Researcher: A binder for this site on the Campylobacter CAAX protease has to cover a greasy stretch of helical surface while accommodating the lysines around it, whose charged tips prefer water or a polar partner.

The target sequence is: MNNLTNFNDLFSQMRLSSYNDDIVKHYDNLKLVGKITPKIATLEIILRNKLDSKLSEQDNDWIKNSNDENIKKAKDEIEYREKNKTLSHHQYLSRMSLGTIIYLIKKINYKTL

The starting minibinder is: MSEEQKELKRFIRASFGILEELVEVVLDLSDEKKEEIKKLIRDKRDILLNYPEVPPDLVEKYFNELYDIVKKYSEKGKSLKNFKDFL

This is the structural model for those sequences.
């Protein structure tokens, strides 16, 4: 057995050790996301329902009747994705992006932001 | 910084941002108390983001502690009933 064979074995073991460490870190990150994502999903539902409760005090059908350009744009985008079907209020609310929900919450709370 | 760390830091910003919005919208607290809790959320987020390589277990610990604080305050008023109804 020559020195090249021993060097290659050592080099391969070093590469495998580094690869295994990267895999462990990757799995640790995936486990973190898996533990937090259900709580984030719950918070999103709370945010949507709180926004809807507040806006429905003024108009039970606020998504359909809105003059706000961002609400109209979101509604149009949802209808396009649903093959131009008219949806129920709950269906529009659930399909509205989180970004749109946060925009509306900030608009309501700060009015001029 | 590795791509995994970039994605993890992006996840931290998004998840802690949702906690801040929940405090602002859902909790029936004074503006001063809301700002106190939001500052705590931002401070913990900034500690995590300053790590060269963020420990995933620390992210989970801080998020759960902040989530529990928000849940505790929501349980003191009308917001508590809404949280239970949503779960």
């Amino acid at each position: 057995m020559n020195n090249l064979t021993n060097f290659n074995d050592l080099f391969s073991q070093m590469r495998l050790s580094s690869y295994n460490d990267d895999i462990v870190k990757h799995y640790d990150n995936l486990k973190l996301v898996g533990k937090i994502t259900p709580k984030i999903a719950t918070l999103e539902i709370i945010l949507r329902n709180k926004l809807d409760s507040k806006l429905s005090e003024q108009d039970n059908d606020w998504i359909k009747n809105s003059n706000d350009e961002n609400i109209k744009k979101a509604k149009d985008e949802i209808e396009y994705r649903e093959k131009n079907k008219t949806l129920s209020h709950h269906q529009y609310l659930s399909r509205m992006s989180l970004g749109t929900i946060i925009y509306l919450i900030k608009k309501i709370n700060y009015k001029t932001l | 910084m590795s791509e995994e760390q970039k994605e993890l830091k992006r996840f931290i910003r998004a998840s802690f941002g949702i906690l801040e919005e929940l405090v602002e919208v859902v909790l029936d607290l004074s503006d001063e108390k809301k700002e106190e809790i939001k500052k705590l959320i931002r401070d913990k987020r900034d500690i995590l983001l300053n790590y060269p390589e963020v420990p995933p277990d620390l992210v989970e610990k801080y998020f759960n502690e902040l989530y529990d604080i928000v849940k505790k305050y929501s349980e003191k008023g009308k917001s508590l009933k809404n949280f239970k109804d949503f779960l």

How do they meet?

Modeller: Every structure and every effect on binding discussed here is a computational prediction, not a measurement. The binder's first and third helices lay nonpolar side chains against the target's L32, V33, I36, I40 and L43, while binder glutamates E21, E53 and E60 pair with target lysines K106, K25 and K35, respectively. Each mutant of the binder is built on, and compared with, the best design so far, called the reference.

Researcher: After Y67I and F86L, does the binder attach better?

Modeller: Yes, it is predicted to attach better, and this mutant becomes the reference. In the third helix, Y67 lies against the target's K39 and L43, whereas isoleucine only grazes L43. In the fourth, F86 has no steady partner, but leucine reaches the target's T42. The pose shifts, and binder F83 meets target L43. Less bulk may let the fourth helix settle closer, though this pair cannot show which mutation matters.

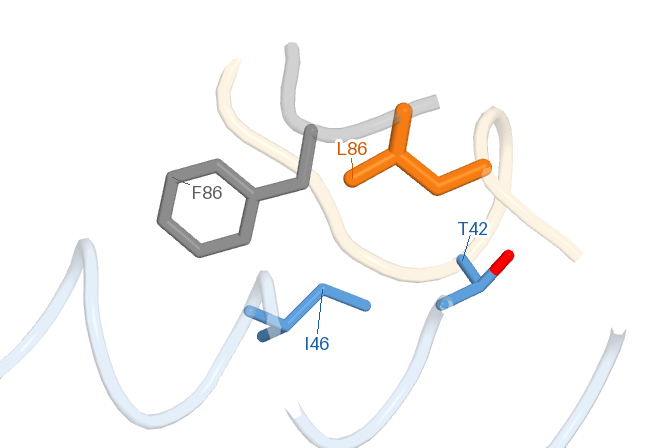
F86L beside target T42 and I46, with the old binder laid onto the new pose, the old side chain gray, the new one orange and target residues blue. These views use one predicted model apiece and draw its polar contacts as dashes; some don't hold up in repeat predictions, and the text doesn't count them.

Researcher: Is the reversal, L86F, an improvement on the reference?

Modeller: No, it is predicted to be roughly equal, so L86 stays. Either side chain rests on the target's T42, although binder L87 loses its contact there. This suggests that Y67I supplies the earlier gain.

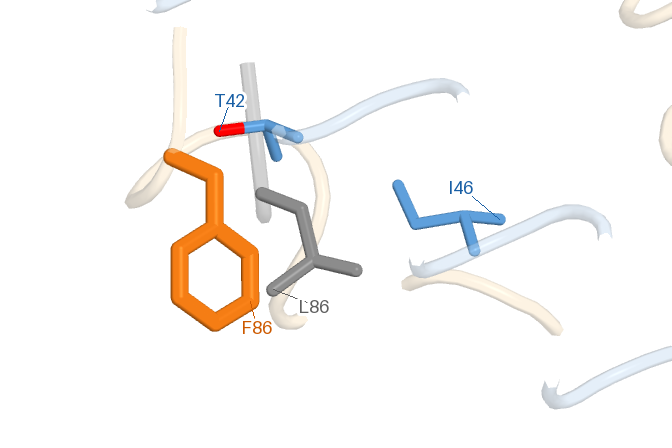
L86F beside target T42 and I46.

Researcher: Is the mutant with E60D, F63L and N64D worth pursuing for binding?

Modeller: No, its predicted binding is far worse. In the reference's third helix, E60 pairs with target K35, F63 covers target I36, K39 and I40, and N64 hydrogen-bonds to that same K39. The mutant cannot be placed reliably. A shorter acid and a missing ring could both weaken this face, but their effects are not separated.

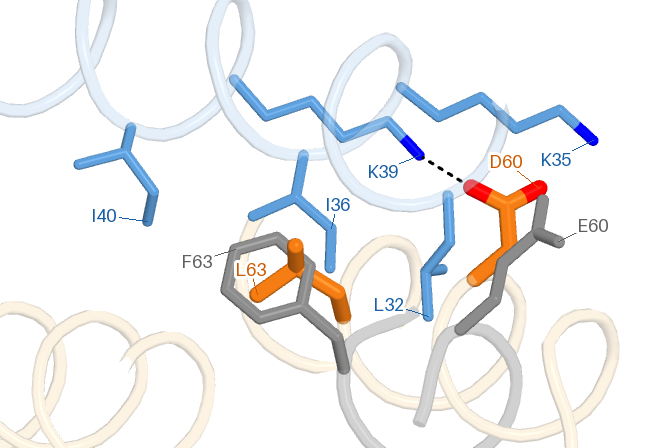
F63L and E60D with target L32, K35, I36, K39 and I40.

Researcher: Do V25A and E60K leave binding intact?

Modeller: No, they impair modelled binding. Alanine in the first helix still touches the target's I105, with less surface to offer than valine. Lysine at 60 gives up the salt bridge and only brushes target L32 and K35. Placing like charges together is a plausible cost.

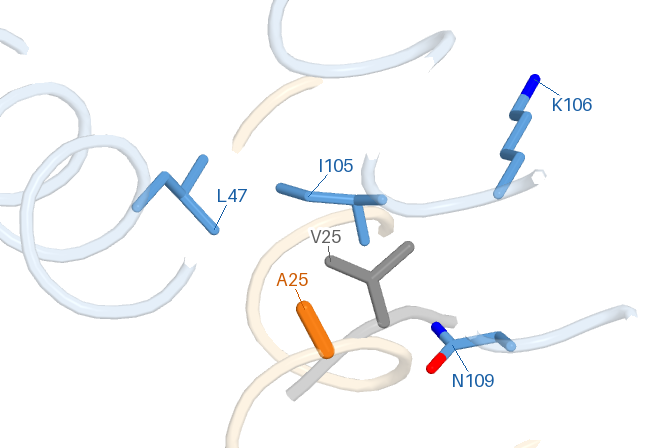
V25A among target L47, I105, K106 and N109.

Researcher: Does the binder attach better with E53S and I67F?

Modeller: No, it is expected to attach less well. Serine in the loop loses the salt bridge to target K25. Phenylalanine regains the contacts tyrosine makes with target K39 and L43, and the pose shifts. Either the lost charge pair or the restored bulk could be responsible.

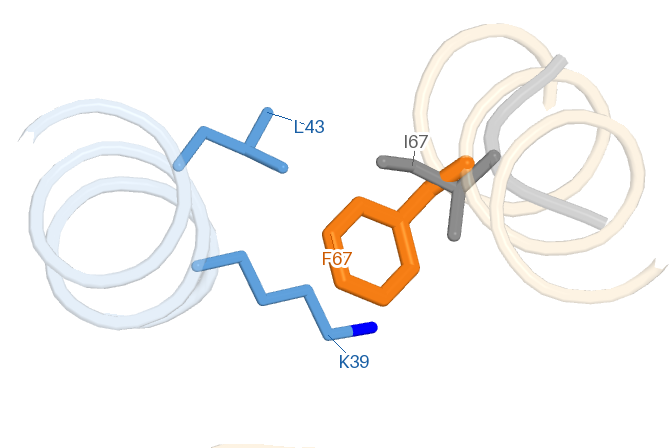
I67F beside target K39 and L43.

Researcher: Does V25I improve on the reference?

Modeller: No, the two are roughly equal in the predictions. Both side chains sit against target I105, while binder L22 loses touch with target L47. The extra carbon brings no evident benefit, and valine stays.

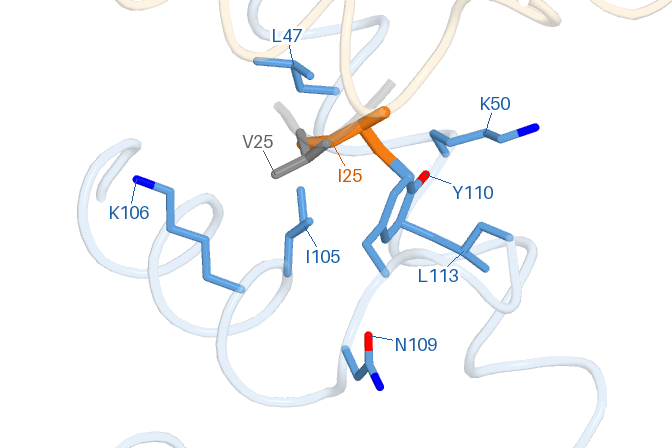
V25I with target residues including L47, I105, K106 and N109.

Researcher: Are S15T, V25D and N64D together worth pursuing?

Modeller: No, the mutant is predicted to bind worse. Threonine keeps serine's contact with target I40. D25 leaves target I105 for I102 and a salt bridge with K106, and D64 turns a hydrogen bond to target K39 into another salt bridge. The pose shifts, and binder I18 loses target L43. The new charge pairs may not repay the cost of stripping water from an acid at a nonpolar position.

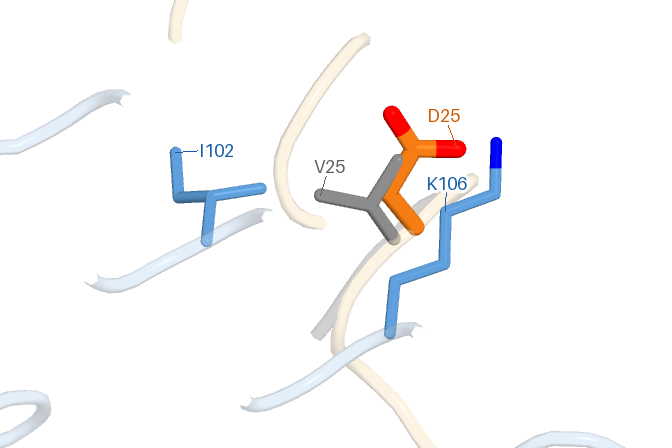
V25D near target I102 and K106, with the old binder laid onto the new pose.

Researcher: Does binding survive F11R and L22K?

Modeller: No, predicted binding is severely impaired, and no reliable arrangement emerges. In the reference's first helix, F11 covers target V33 and I36, and L22 covers target L43 and L47. Both patches are hydrocarbon and probably offer a buried positive charge no compensation.

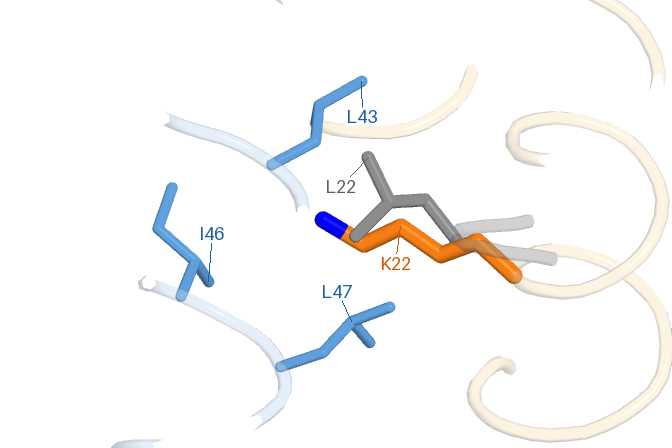
L22K beside target L43, I46 and L47.

Researcher: After E4H and E60P, is attachment better?

Modeller: No, it is computed to be weaker. Near the start of the first helix, E4 hydrogen-bonds to target H26 and N29; histidine instead leans on target K25 and makes a backbone hydrogen bond to N29. Proline touches target L32, K35 and I36 but loses the salt bridge, and binder P56 parts from target D28 and L32. Lacking an amide hydrogen, proline may also disturb the third helix.

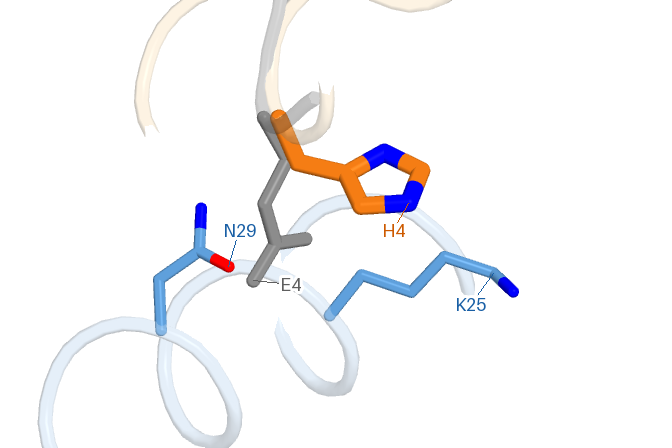
E4H near target K25 and N29, with the old binder laid onto the new pose.

Researcher: Is the mutant with I18Y and E21G an improvement?

Modeller: No, it is a large predicted step backward. Tyrosine keeps isoleucine's contacts with target I40, L43 and L98 and adds E44. Glycine loses the packing against target I102 and the salt bridge to K106, only skimming L47. A crowded ring, the missing glutamate or a floppier first helix could each contribute.

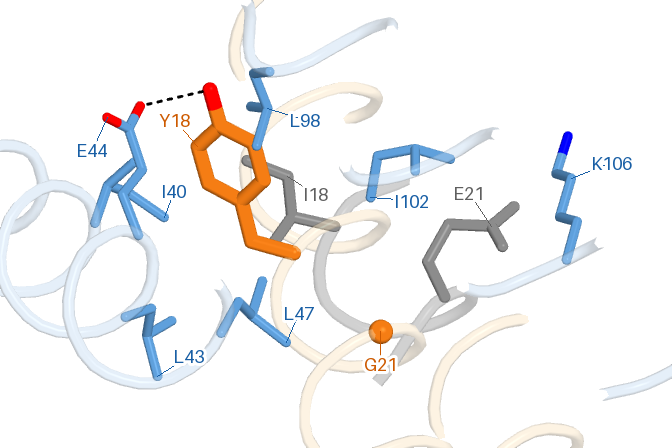
I18Y and E21G with target residues including I40, L43, E44, I102 and K106.

Researcher: Are P56N and L86F worth pursuing?

Modeller: Not for binding, which is predicted to be about unchanged. At the start of the third helix, proline rests on target D28, N29 and L32. Asparagine keeps the L32 contact and hydrogen-bonds to N29 and the backbone of D28, apparently an even trade. Position 86 still meets target T42, and the reference stays.

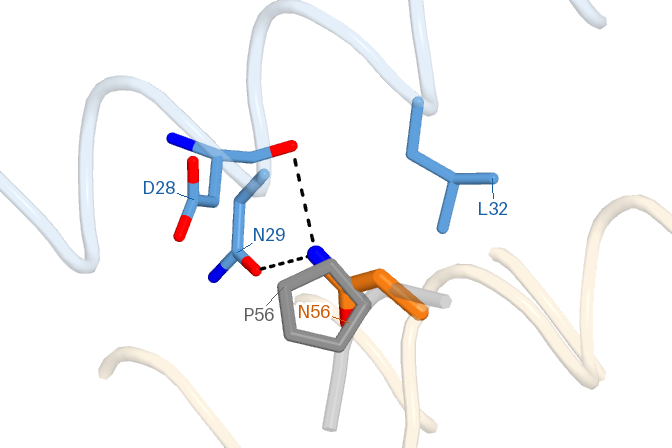
P56N beside target D28, N29 and L32.

Researcher: Does S74L leave binding intact?

Modeller: Yes, and it improves predicted binding, so it joins the reference. Neither residue at this loop position steadily touches the target. Elsewhere, binder L22 and V26 gain target I46 and binder I67 settles on target L43, while binder I18 and F83 lose target I40 and L43, respectively. The effect looks indirect, perhaps through the binder's own packing.

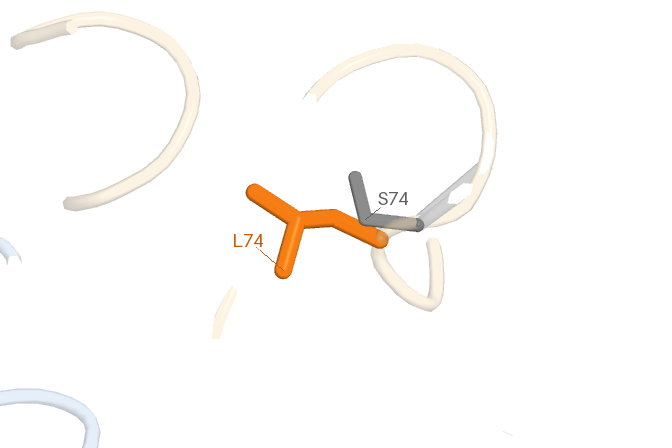
S74L, with the old binder laid onto the new pose and no target residue close enough to draw.

Researcher: Does the binder attach better after L8I, F11M and E60G?

Modeller: No, it is predicted to attach far less well, with no dependable pose. L8 only grazes target N29 and L32 in the reference, so the likelier costs are losing the ring over target V33 and I36 and the acid beside K35.

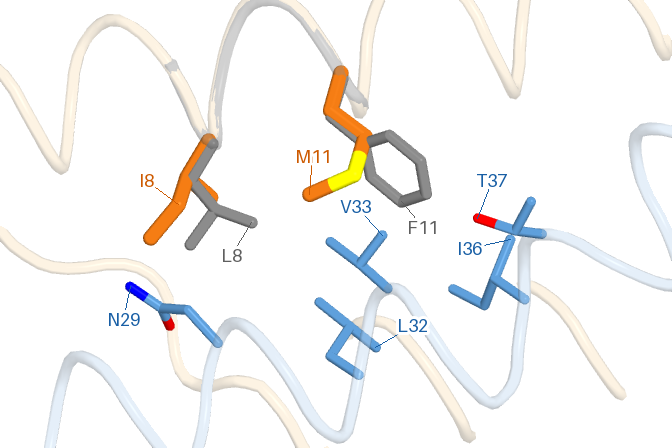
F11M and L8I near target N29, L32, V33 and I36, with the mutant laid onto the earlier pose.

Researcher: Do E24D, F83L and L86F improve on the reference?

Modeller: Yes, they are a predicted improvement, and all three carry forward. E24 in the first helix has no steady partner, and aspartate just reaches target K106. Leucine at 83 covers target T42, I45 and I46, as phenylalanine does, and position 86 stays on T42. These contacts do not explain the gain. L86F is neutral in an earlier reference, which points tentatively to the other two.

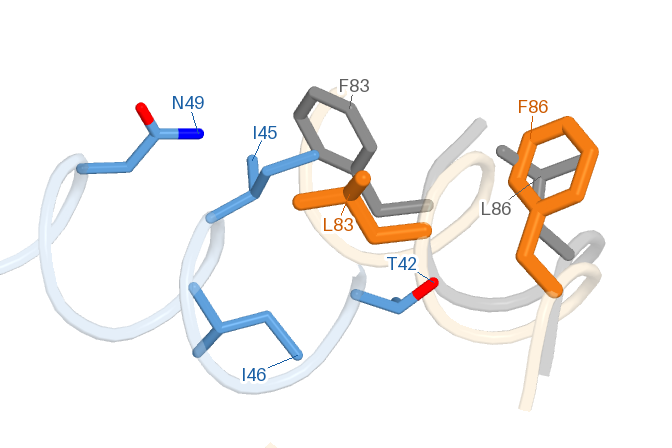
F83L and L86F beside target T42, I45, I46 and N49.

Researcher: Is the mutant with L8F, F11A and N64L worth pursuing?

Modeller: No, its computed binding is far worse and its placement uncertain. Alanine is probably too small to cover target V33 and I36, and leucine cannot make asparagine's hydrogen bond to target K39. A ring at the lightly engaged position 8 does not rescue the combination.

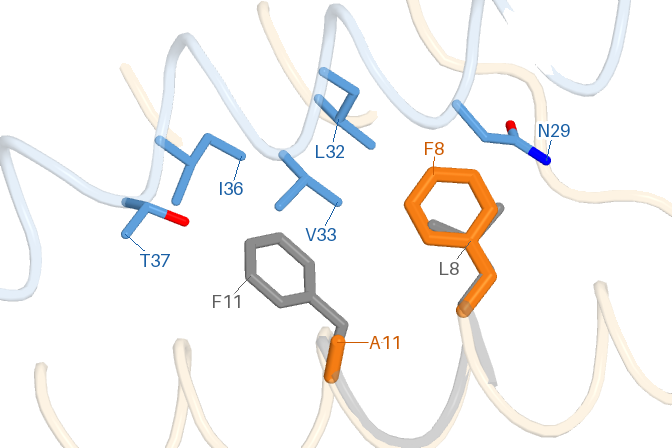
F11A and L8F near target N29, L32, V33 and I36, with the mutant laid onto the earlier pose.

Researcher: Does E4H alone leave binding intact?

Modeller: Yes, predicted binding is essentially untouched, and E4 stays. Histidine trades glutamate's hydrogen bonds for packing against target K25 and H26 and a backbone hydrogen bond to N29. That makes E60P the likelier cause of the earlier pair's decline.

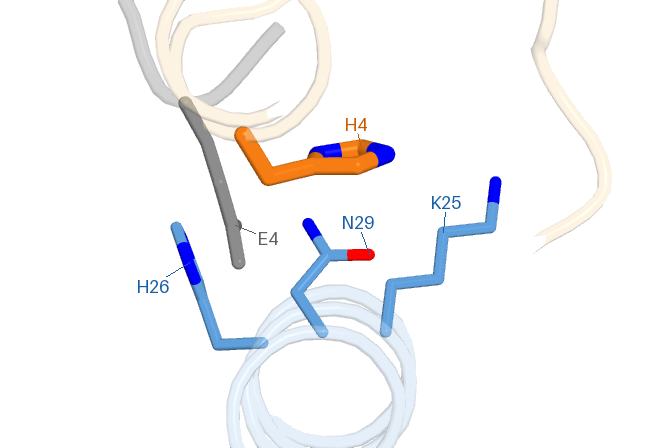
E4H beside target K25, H26 and N29.

Researcher: With S15I and V25D, does the binder attach better?

Modeller: No, it is modelled as attaching far less well, in a different pose. Position 15 moves from target I40 to F7 and I36, while position 25 keeps target K106 but loses I105. Both mutants containing V25D lose that contact and fare worse, although added bulk at 15 may also displace the first helix.

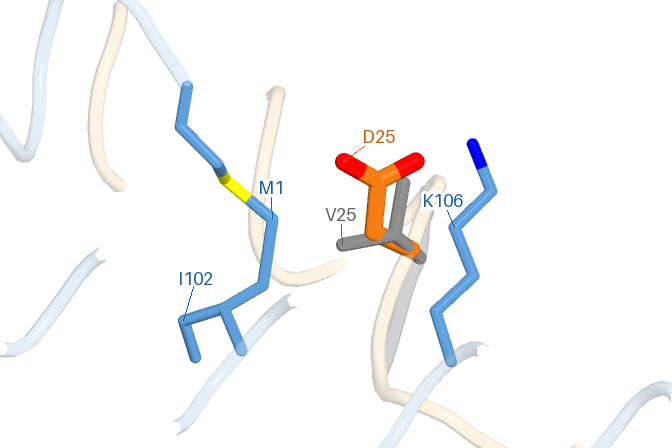
V25D near target M1, I102 and K106, with the old binder laid onto the new pose.

Researcher: Are F63I and F86Y an improvement?

Modeller: No, they are a predicted step backward. Isoleucine keeps target I36 but loses K39 and I40, and binder E60 no longer lies against target K35. Tyrosine at 86 keeps target T42, so reduced coverage at 63 is the more apparent explanation, though it is not isolated.

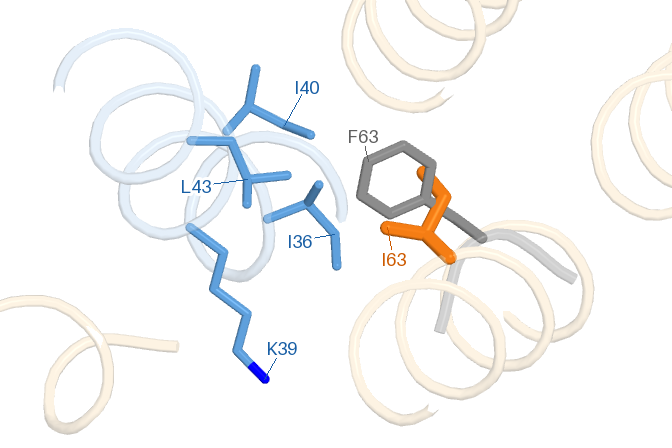
F63I beside target I36, K39, I40 and L43.

Researcher: Which design ranks best overall?

Modeller: The one carrying E24D, Y67I, S74L and F83L, with phenylalanine back at 86. It is predicted to bind far better than the start, with a confidently modelled interface.

Its sequence is: MSEEQKELKRFIRASFGILEELVDVVLDLSDEKKEEIKKLIRDKRDILLNYPEVPPDLVEKYFNELIDIVKKYLEKGKSLKNLKDFL

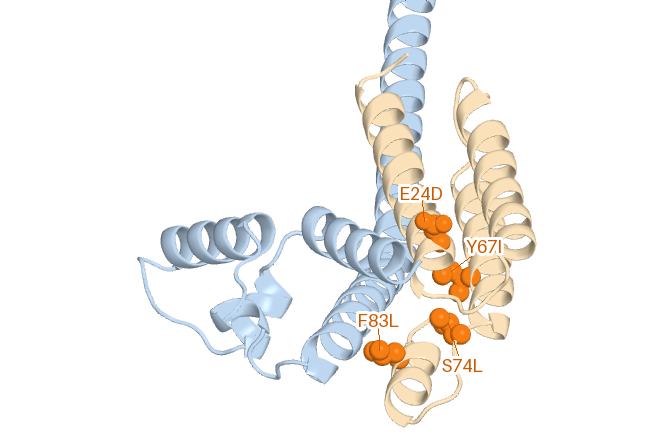
The final complex, with the target pale blue, the binder pale orange and side chains that differ from the start as orange spheres.

Researcher: What does this target want from a binder?

Modeller: The predictions favor a continuous nonpolar face: binder rings F11 and F63 over target V33, I36 and I40, and aliphatic I18, L22 and V25 against target L43, L47, L98 and I105. They favor isoleucine over tyrosine at binder position 67 and leucine at 74, with binder L83 and F86 around target T42. At the rim, binder E21, E53, E60 and N64 supply polar partners for the target's lysines. Binder positions 4, 56 and 86 tolerate some change.

Most losses involve several mutations, so individual blame remains an inference. Still, the predictions favor keeping charges off the nonpolar face, both central rings intact, the rim glutamates in place, and new glycines or prolines out of the helices.